# Redesigning a nanobody's grip on an acyl carrier protein, edit by edit

The target is an acyl carrier protein from Hyphomicrobiales; the sequence may be one domain of it.

Target sequence: MTDETTLIPEISDVLESVTNKRVELSPEMNIVNDLGLDSIAVMNFCMALEDRFDISIPLNDMASVVTVADLANTIETLRSNA

Starting nanobody, numbered sequentially along the chain: QVQLQESGGGLVQPGGSLRLSCAASGSISMAASLGWYRQPPGKQREWVATIIAFSGTNYADSVKGRFAISRDNAKNTVYLQMNDLKPEDTAVYYCNADYRGVESWGQGTQVTVSS

Predicted starting complex, target first:
């Protein structure tokens, strides 16, 4: 069973694959403010997340996503419902 | 494939403001690039503004400081706030979504800036 604590390291792996830098993510980190992504990196990160987890993340599911924990919960829900 | 529908166009005086809306029917991925283009009379369609995941925005030089792109993720809706409008902003405005190279376009909404 996957929960948000196991997904956060996988999200970190995806972020590293896009940025070529290791950032240790914590649940409370703010996606917009704390990850340091430029526009190109953001697009690549979003696509890499969908590819890594074999999902499509609807924009309306992102309405309340602010933190890494929020993103992890959203991904877990989408994987479980797939 | 999403269907996009623009609204909010109209006739406005120079210096006025309009807000365009683009509603999507169907699911849009967070990985999609969303934006606005415009086609002035007798000219080719030109890029205006883009918004990507996590609120990254970019603008054509001709509209910077006057236009603002935004979106409401819960409603799958993209907005273009147009301020300090000029006659050269007269065009049909199109909403666009680009997901991994696959584009969707709205049918356009007319904006006319004239005294």

Every structure and every effect on binding described here comes from a prediction model's assessment of the interface, not from an experiment.

1. The first trial is Y99F, in CDR3, and it is predicted to diminish binding strongly. The incumbent stays. In the starting design, Tyr99 makes a hydrogen bond to the target's Glu50. Phenylalanine keeps the aromatic ring but lacks the hydroxyl group, so it cannot make that side-chain bond. The model no longer finds a placement it trusts, which leaves no new contacts to read. The likely reason is the loss of a polar partner for an acidic target residue.

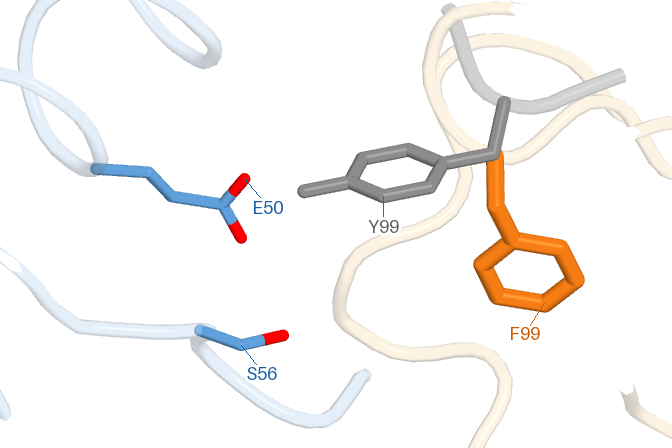
Y99F laid onto the earlier design's pose, with the old side chain in gray, the new one in orange and the target's Glu50 and Ser56 in blue. Only one of the repeated predictions is pictured each time, with dashes for its possible hydrogen bonds; the text follows the consensus of the predictions, so the two can differ.

2. The next trial joins three CDR1 edits, M30Y + A31L + S33A. Together they are predicted to diminish binding strongly, and the incumbent is kept. Before the change, Met30 packs against the target's Cys46, Ile57 and Met62, and its backbone hydrogen-bonds with the backbone of Ile57. Ala31 sits against Cys46 and Met47, while Ser33 only grazes Met43. With all three replaced, the model gives no trustworthy placement. Two of the new side chains are bulkier than the old ones, so crowding is a possible cause, but the trial cannot say which edit does the harm.

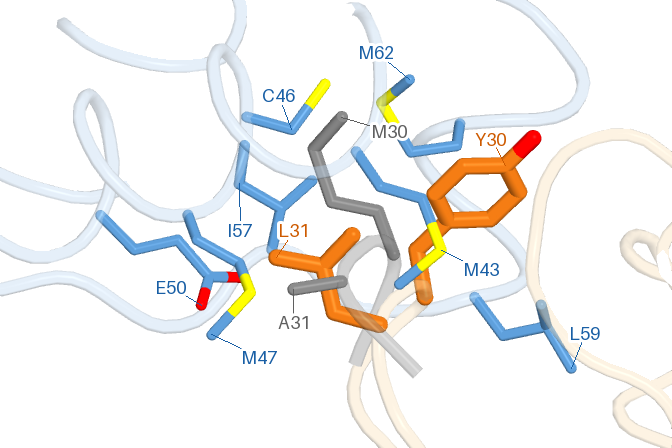
M30Y and A31L, shown near the target's Met43, Cys46, Met47, Glu50, Ile57, Leu59 and Met62.

3. F54R, in CDR2, is predicted to diminish binding strongly, so the design does not change. Phe54 packs against Ile31, Cys46 and Met62 of the target, a largely greasy setting. Arginine brings a long, positively charged side chain instead, and the model loses confidence in how the two proteins meet. A charge poorly matched to nonpolar neighbors is the probable explanation.

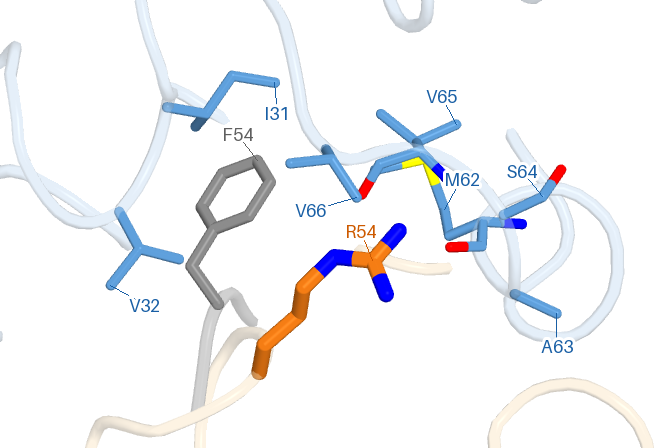
F54R laid onto the earlier design's pose, near the target's Ile31, Val32, Met62, Ala63, Ser64, Val65 and Val66.

4. This trial touches all three loops at once with S29D + A53E + R100H. The set is predicted to diminish binding plainly, and the incumbent holds. Ser29 in CDR1 originally hydrogen-bonds to Glu50; Asp29 instead bonds to the target's Ser56 and places a negative charge close to Glu50. In CDR2, Ala53 makes only slight contact with Val42 and Cys46, whereas Glu53 packs on Cys46 and Met62. In CDR3, Arg100 has salt bridges with Glu50 and Asp51, a side-chain hydrogen bond to the backbone of Met47, and packing on Met47. His100 keeps only the packing. Met30 also gains contacts with Leu49 and Glu50. The weakened charge pairing around Glu50 may outweigh the gains, though the three edits cannot be separated here.

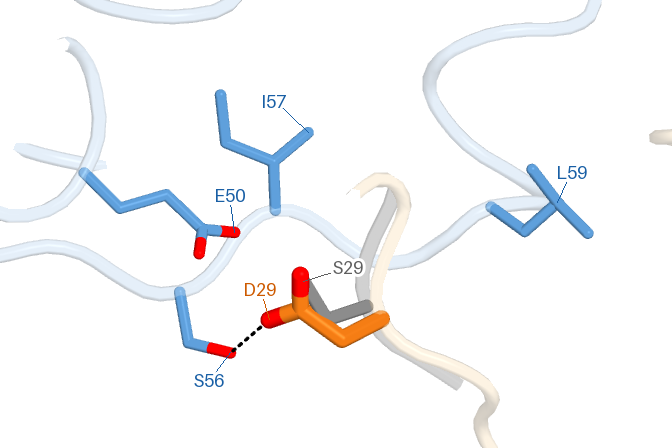
S29D, shown beside the target's Glu50, Ser56, Ile57 and Leu59.

5. I52V, a small trim in CDR2, is predicted to leave binding about the same, and the incumbent is retained. Ile52 packs on the target's Ser39, Val42 and Met43. Val52 still covers Ser39 and Val42 but gives up Met43. Both side chains are branched and nonpolar, which may be why the shorter one costs so little.

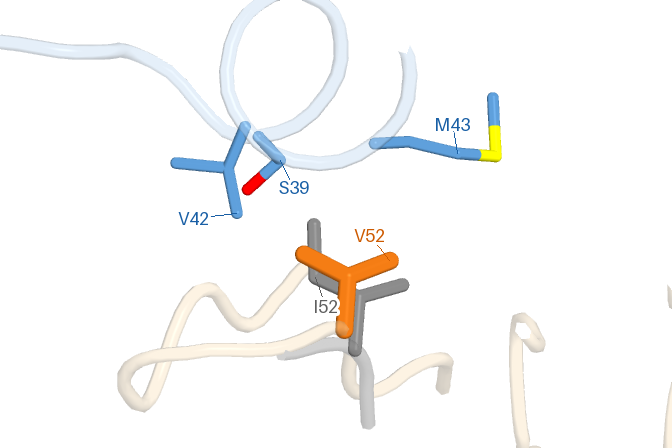
I52V, shown with the target's Ser39, Val42 and Met43.

6. The same position is tried again, this time as I52P, and here the edit is predicted to diminish binding plainly. The incumbent remains in place. Pro52 packs on Ser39 and Val42, just as valine does, and Asn58 of the binder even gains a hydrogen bond to Ser39. The listed contacts therefore do not explain the drop. Proline's ring restricts the backbone, and that could disturb the loop, but this is only a guess.

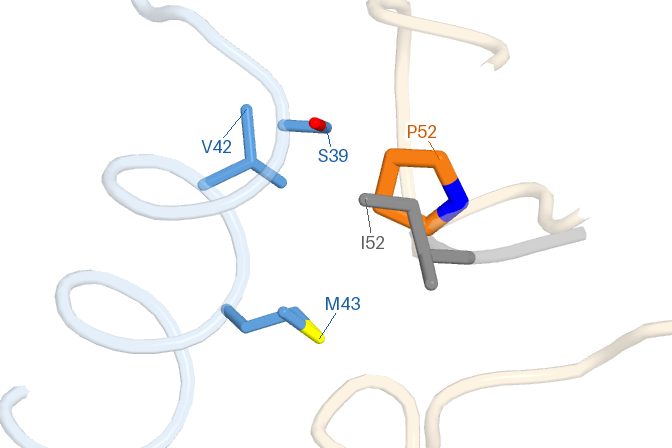
I52P, shown with the target's Ser39, Val42 and Met43.

7. R100L returns to CDR3, and it is predicted to diminish binding strongly. The incumbent carries on. Leucine can offer nonpolar contact, but it cannot replace the salt bridges that Arg100 makes with Glu50 and Asp51, nor its side-chain hydrogen bond to the backbone of Met47. The model finds no dependable placement for the variant. Loss of positive charge opposite two acids is the natural inference.

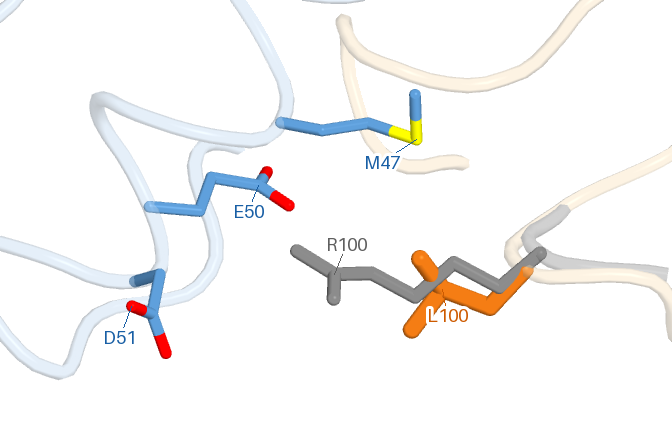
R100L, shown beside the target's Met47, Glu50 and Asp51.

8. G56I, in CDR2, is predicted to boost binding plainly, and it becomes the new incumbent. Gly56 has no side chain and no steady contact with the target. Ile56 packs on Val42, and nearby Asn58 gains a hydrogen bond to Ser39. A nonpolar side chain next to a nonpolar target residue, where there was none before, probably accounts for at least part of the gain.

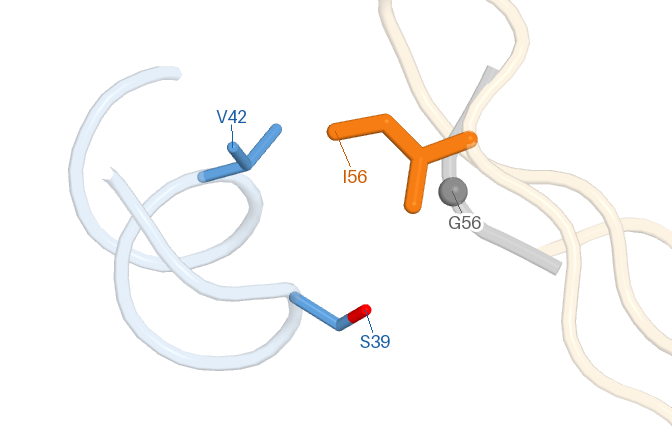
G56I, shown with the target's Ser39 and Val42.

9. Built on that design, M30G + S33A + I52V combines two CDR1 edits with one in CDR2. The trio is predicted to boost binding plainly, so all three are carried forward. Gly30 gives up Met30's packing on Cys46, Ile57 and Met62 but keeps the backbone-to-backbone hydrogen bond with Ile57. Ala33 lightly touches Met43, and Val52 retains the packing on Ser39, Val42 and Met43. Elsewhere, Phe54 gains contact with Val65 and Ile56 with Ser39, while Asn58 loses its hydrogen bond to Ser39 and framework residue Asn73 loses its packing on Leu59. The contacts move both ways and do not clearly explain the gain, which cannot be credited to any one edit.

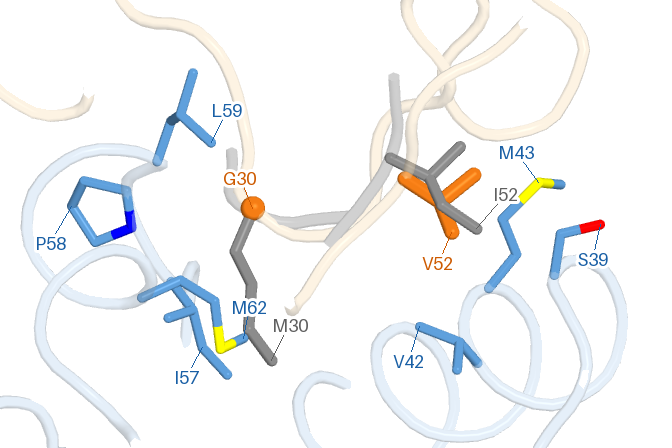
M30G and I52V, shown near the target's Ser39, Val42, Met43, Ile57, Pro58, Leu59 and Met62.

10. I28Y + G30L + Y99F changes two CDR1 positions and one in CDR3. The combination is predicted to diminish binding strongly, and the incumbent is unchanged. Tyr28 preserves both the packing on Leu59 and the backbone-to-backbone hydrogen bond with it. Leu30 keeps the backbone bond with Ile57 and adds packing on Cys46, Ile57 and Met62. Asn73 trades packing on Ala63 for packing on Asn60. Phe99, however, loses Tyr99's hydrogen bond to Glu50 and most of its contact there. Since Y99F alone was also strongly unfavorable in the starting design, that loss is a likely contributor, though the other two edits are not cleared.

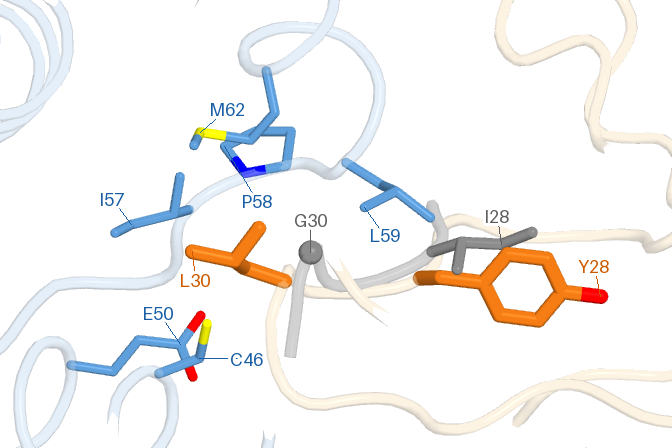
G30L and I28Y, shown near the target's Cys46, Glu50, Ile57, Pro58, Leu59 and Met62.

11. Three neighboring CDR1 residues change together in S29D + G30N + A31R, and the result is predicted to diminish binding strongly. The design stays as it was. Beforehand, Ser29 hydrogen-bonds to Glu50, Gly30 shares a backbone-to-backbone hydrogen bond with Ile57, and small Ala31 packs on Cys46 and Met47. The variant has no reliable predicted placement. An acidic residue facing Glu50 and a much larger one in alanine's place are both plausible problems, but they cannot be told apart.

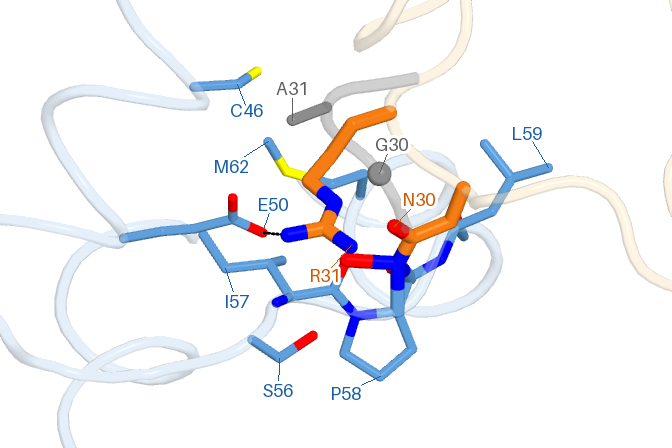
G30N and A31R, shown near the target's Cys46, Glu50, Ser56, Ile57, Pro58, Leu59 and Met62.

12. A53G + F54Y + N58L, all in CDR2, is predicted to diminish binding plainly, leaving the incumbent in place. The binder shifts on the target. Phe54 had packed on Ile31, Val32, Val42, Cys46, Met62 and Val65; Tyr54 packs on Leu59, Met62 and Ala63. Leu58 gains packing on Asp38 and Val42, where Asn58 only brushed Ser39, and Gly53 makes slight contact with Leu59 and Met62. Ala31, Trp47 and Ser55 also pick up contacts, but Ile28 loses both its packing and its backbone hydrogen bond at Leu59, and Val52 loses Ser39. The new contacts apparently do not make up for the old arrangement. Which edit drives the shift is unclear.

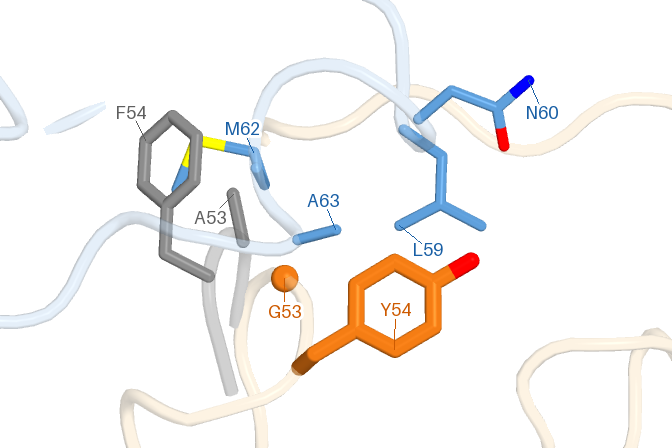
F54Y and A53G, with the old binder laid onto the new pose, near the target's Leu59, Asn60, Met62 and Ala63.

13. R100Y gives CDR3 an aromatic side chain, and it is predicted to diminish binding strongly. The incumbent survives. Tyrosine is polar and large, but it carries no positive charge to pair with Glu50 and Asp51 as Arg100 does. Again the model cannot place the variant with confidence. As with leucine at this position, the missing charge is the simplest explanation.

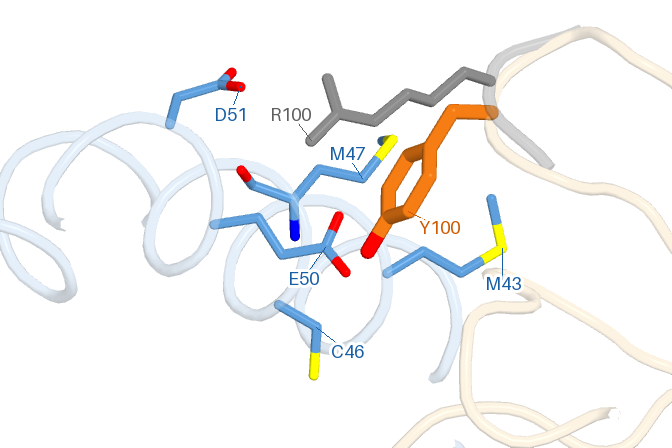
R100Y laid onto the earlier design's pose, near the target's Met43, Cys46, Met47, Glu50 and Asp51.

14. A31S, a small CDR1 edit, is predicted to diminish binding plainly, so alanine stays. Ala31 packs on both Cys46 and Met47. Ser31 keeps Cys46, loses Met47 and gains a hydrogen bond to Glu50. The extra bond evidently does not compensate in the model, perhaps because a polar side chain suits this spot less well than a nonpolar one.

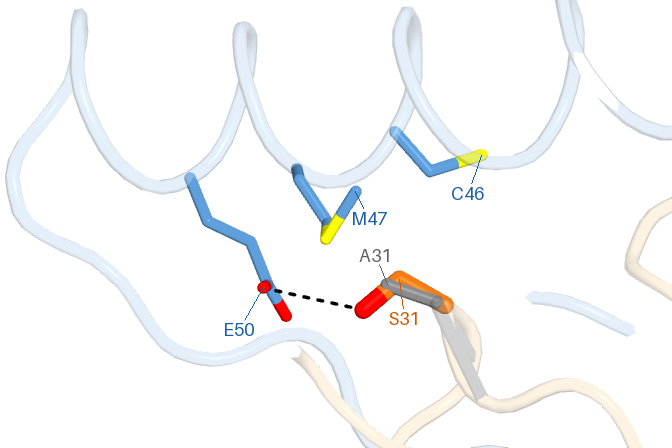
A31S, shown with the target's Cys46, Met47 and Glu50.

15. N58D, in CDR2, is predicted to boost binding plainly and becomes the new incumbent. The contacts offer little explanation: Asp58 grazes Ser39 much as Asn58 did, and Phe54 loses its packing on Val32. The edit replaces a neutral side chain with a negative one of similar size, but why that should help here remains open.

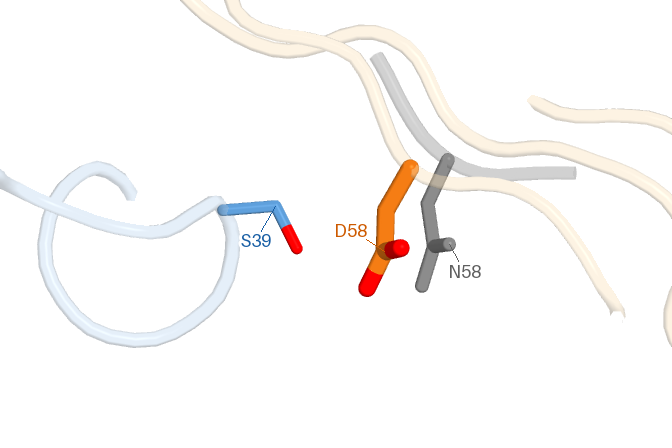
N58D, shown beside the target's Ser39.

16. D98G, in CDR3, is predicted to leave binding about the same, and the incumbent keeps Asp98. Neither aspartate nor glycine makes steady contact with the target, which fits the flat result. Ile56 loses its packing on Val42 in this variant, with no clear net effect.

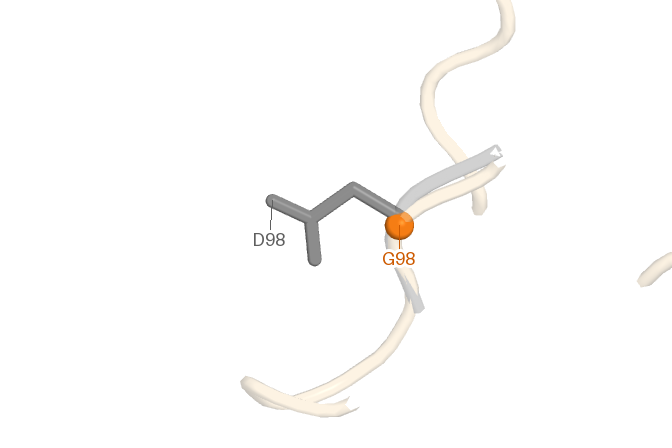
D98G, at a position with no target residue close enough to be drawn.

The best design overall is the one from trial 15, which carries M30G + S33A + I52V + G56I + N58D relative to the start. Its binding is predicted to be far better than the starting design's, and its modelled interface is confident.

Final design: QVQLQESGGGLVQPGGSLRLSCAASGSISGAAALGWYRQPPGKQREWVATIVAFSITDYADSVKGRFAISRDNAKNTVYLQMNDLKPEDTAVYYCNADYRGVESWGQGTQVTVSS

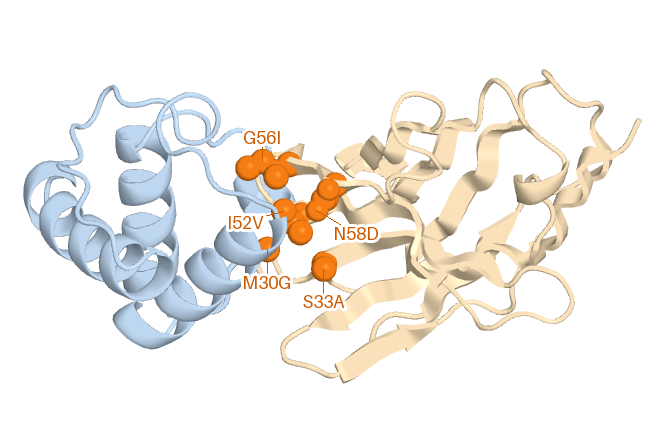
The whole final complex, with the target in pale blue, the binder in pale orange and the side chains that differ from the start as orange spheres.

## What this target wants from a binder

The predictions favor a polar, positively charged anchor in CDR3. Arg100 pairs with the target's Glu50 and Asp51, and neither leucine nor tyrosine substitutes for it; histidine also appeared in a weaker design, though alongside other edits. Tyr99 should keep its hydroxyl group for Glu50. Ser29 bonds to the same acid, and both sets containing aspartate there fared worse, so added negative charge beside Glu50 is best avoided, with the caution that S29D was never tested alone.

In CDR1, position 31 favors small, nonpolar alanine against Cys46 and Met47. Glycine at position 30 is compatible with the best design and keeps the backbone bond to Ile57, but its own contribution is unknown.

CDR2 favors nonpolar side chains: phenylalanine at 54, isoleucine at 56 facing Val42 and its neighbors, and valine or isoleucine at 52, but not proline. Arginine at 54 is strongly disfavored. Aspartate at 58 is predicted to help for reasons the contacts do not reveal. The broad lesson is to match charge to the acidic patch, keep greasy side chains on the greasy surface, and not assume that more contacts mean tighter predicted binding.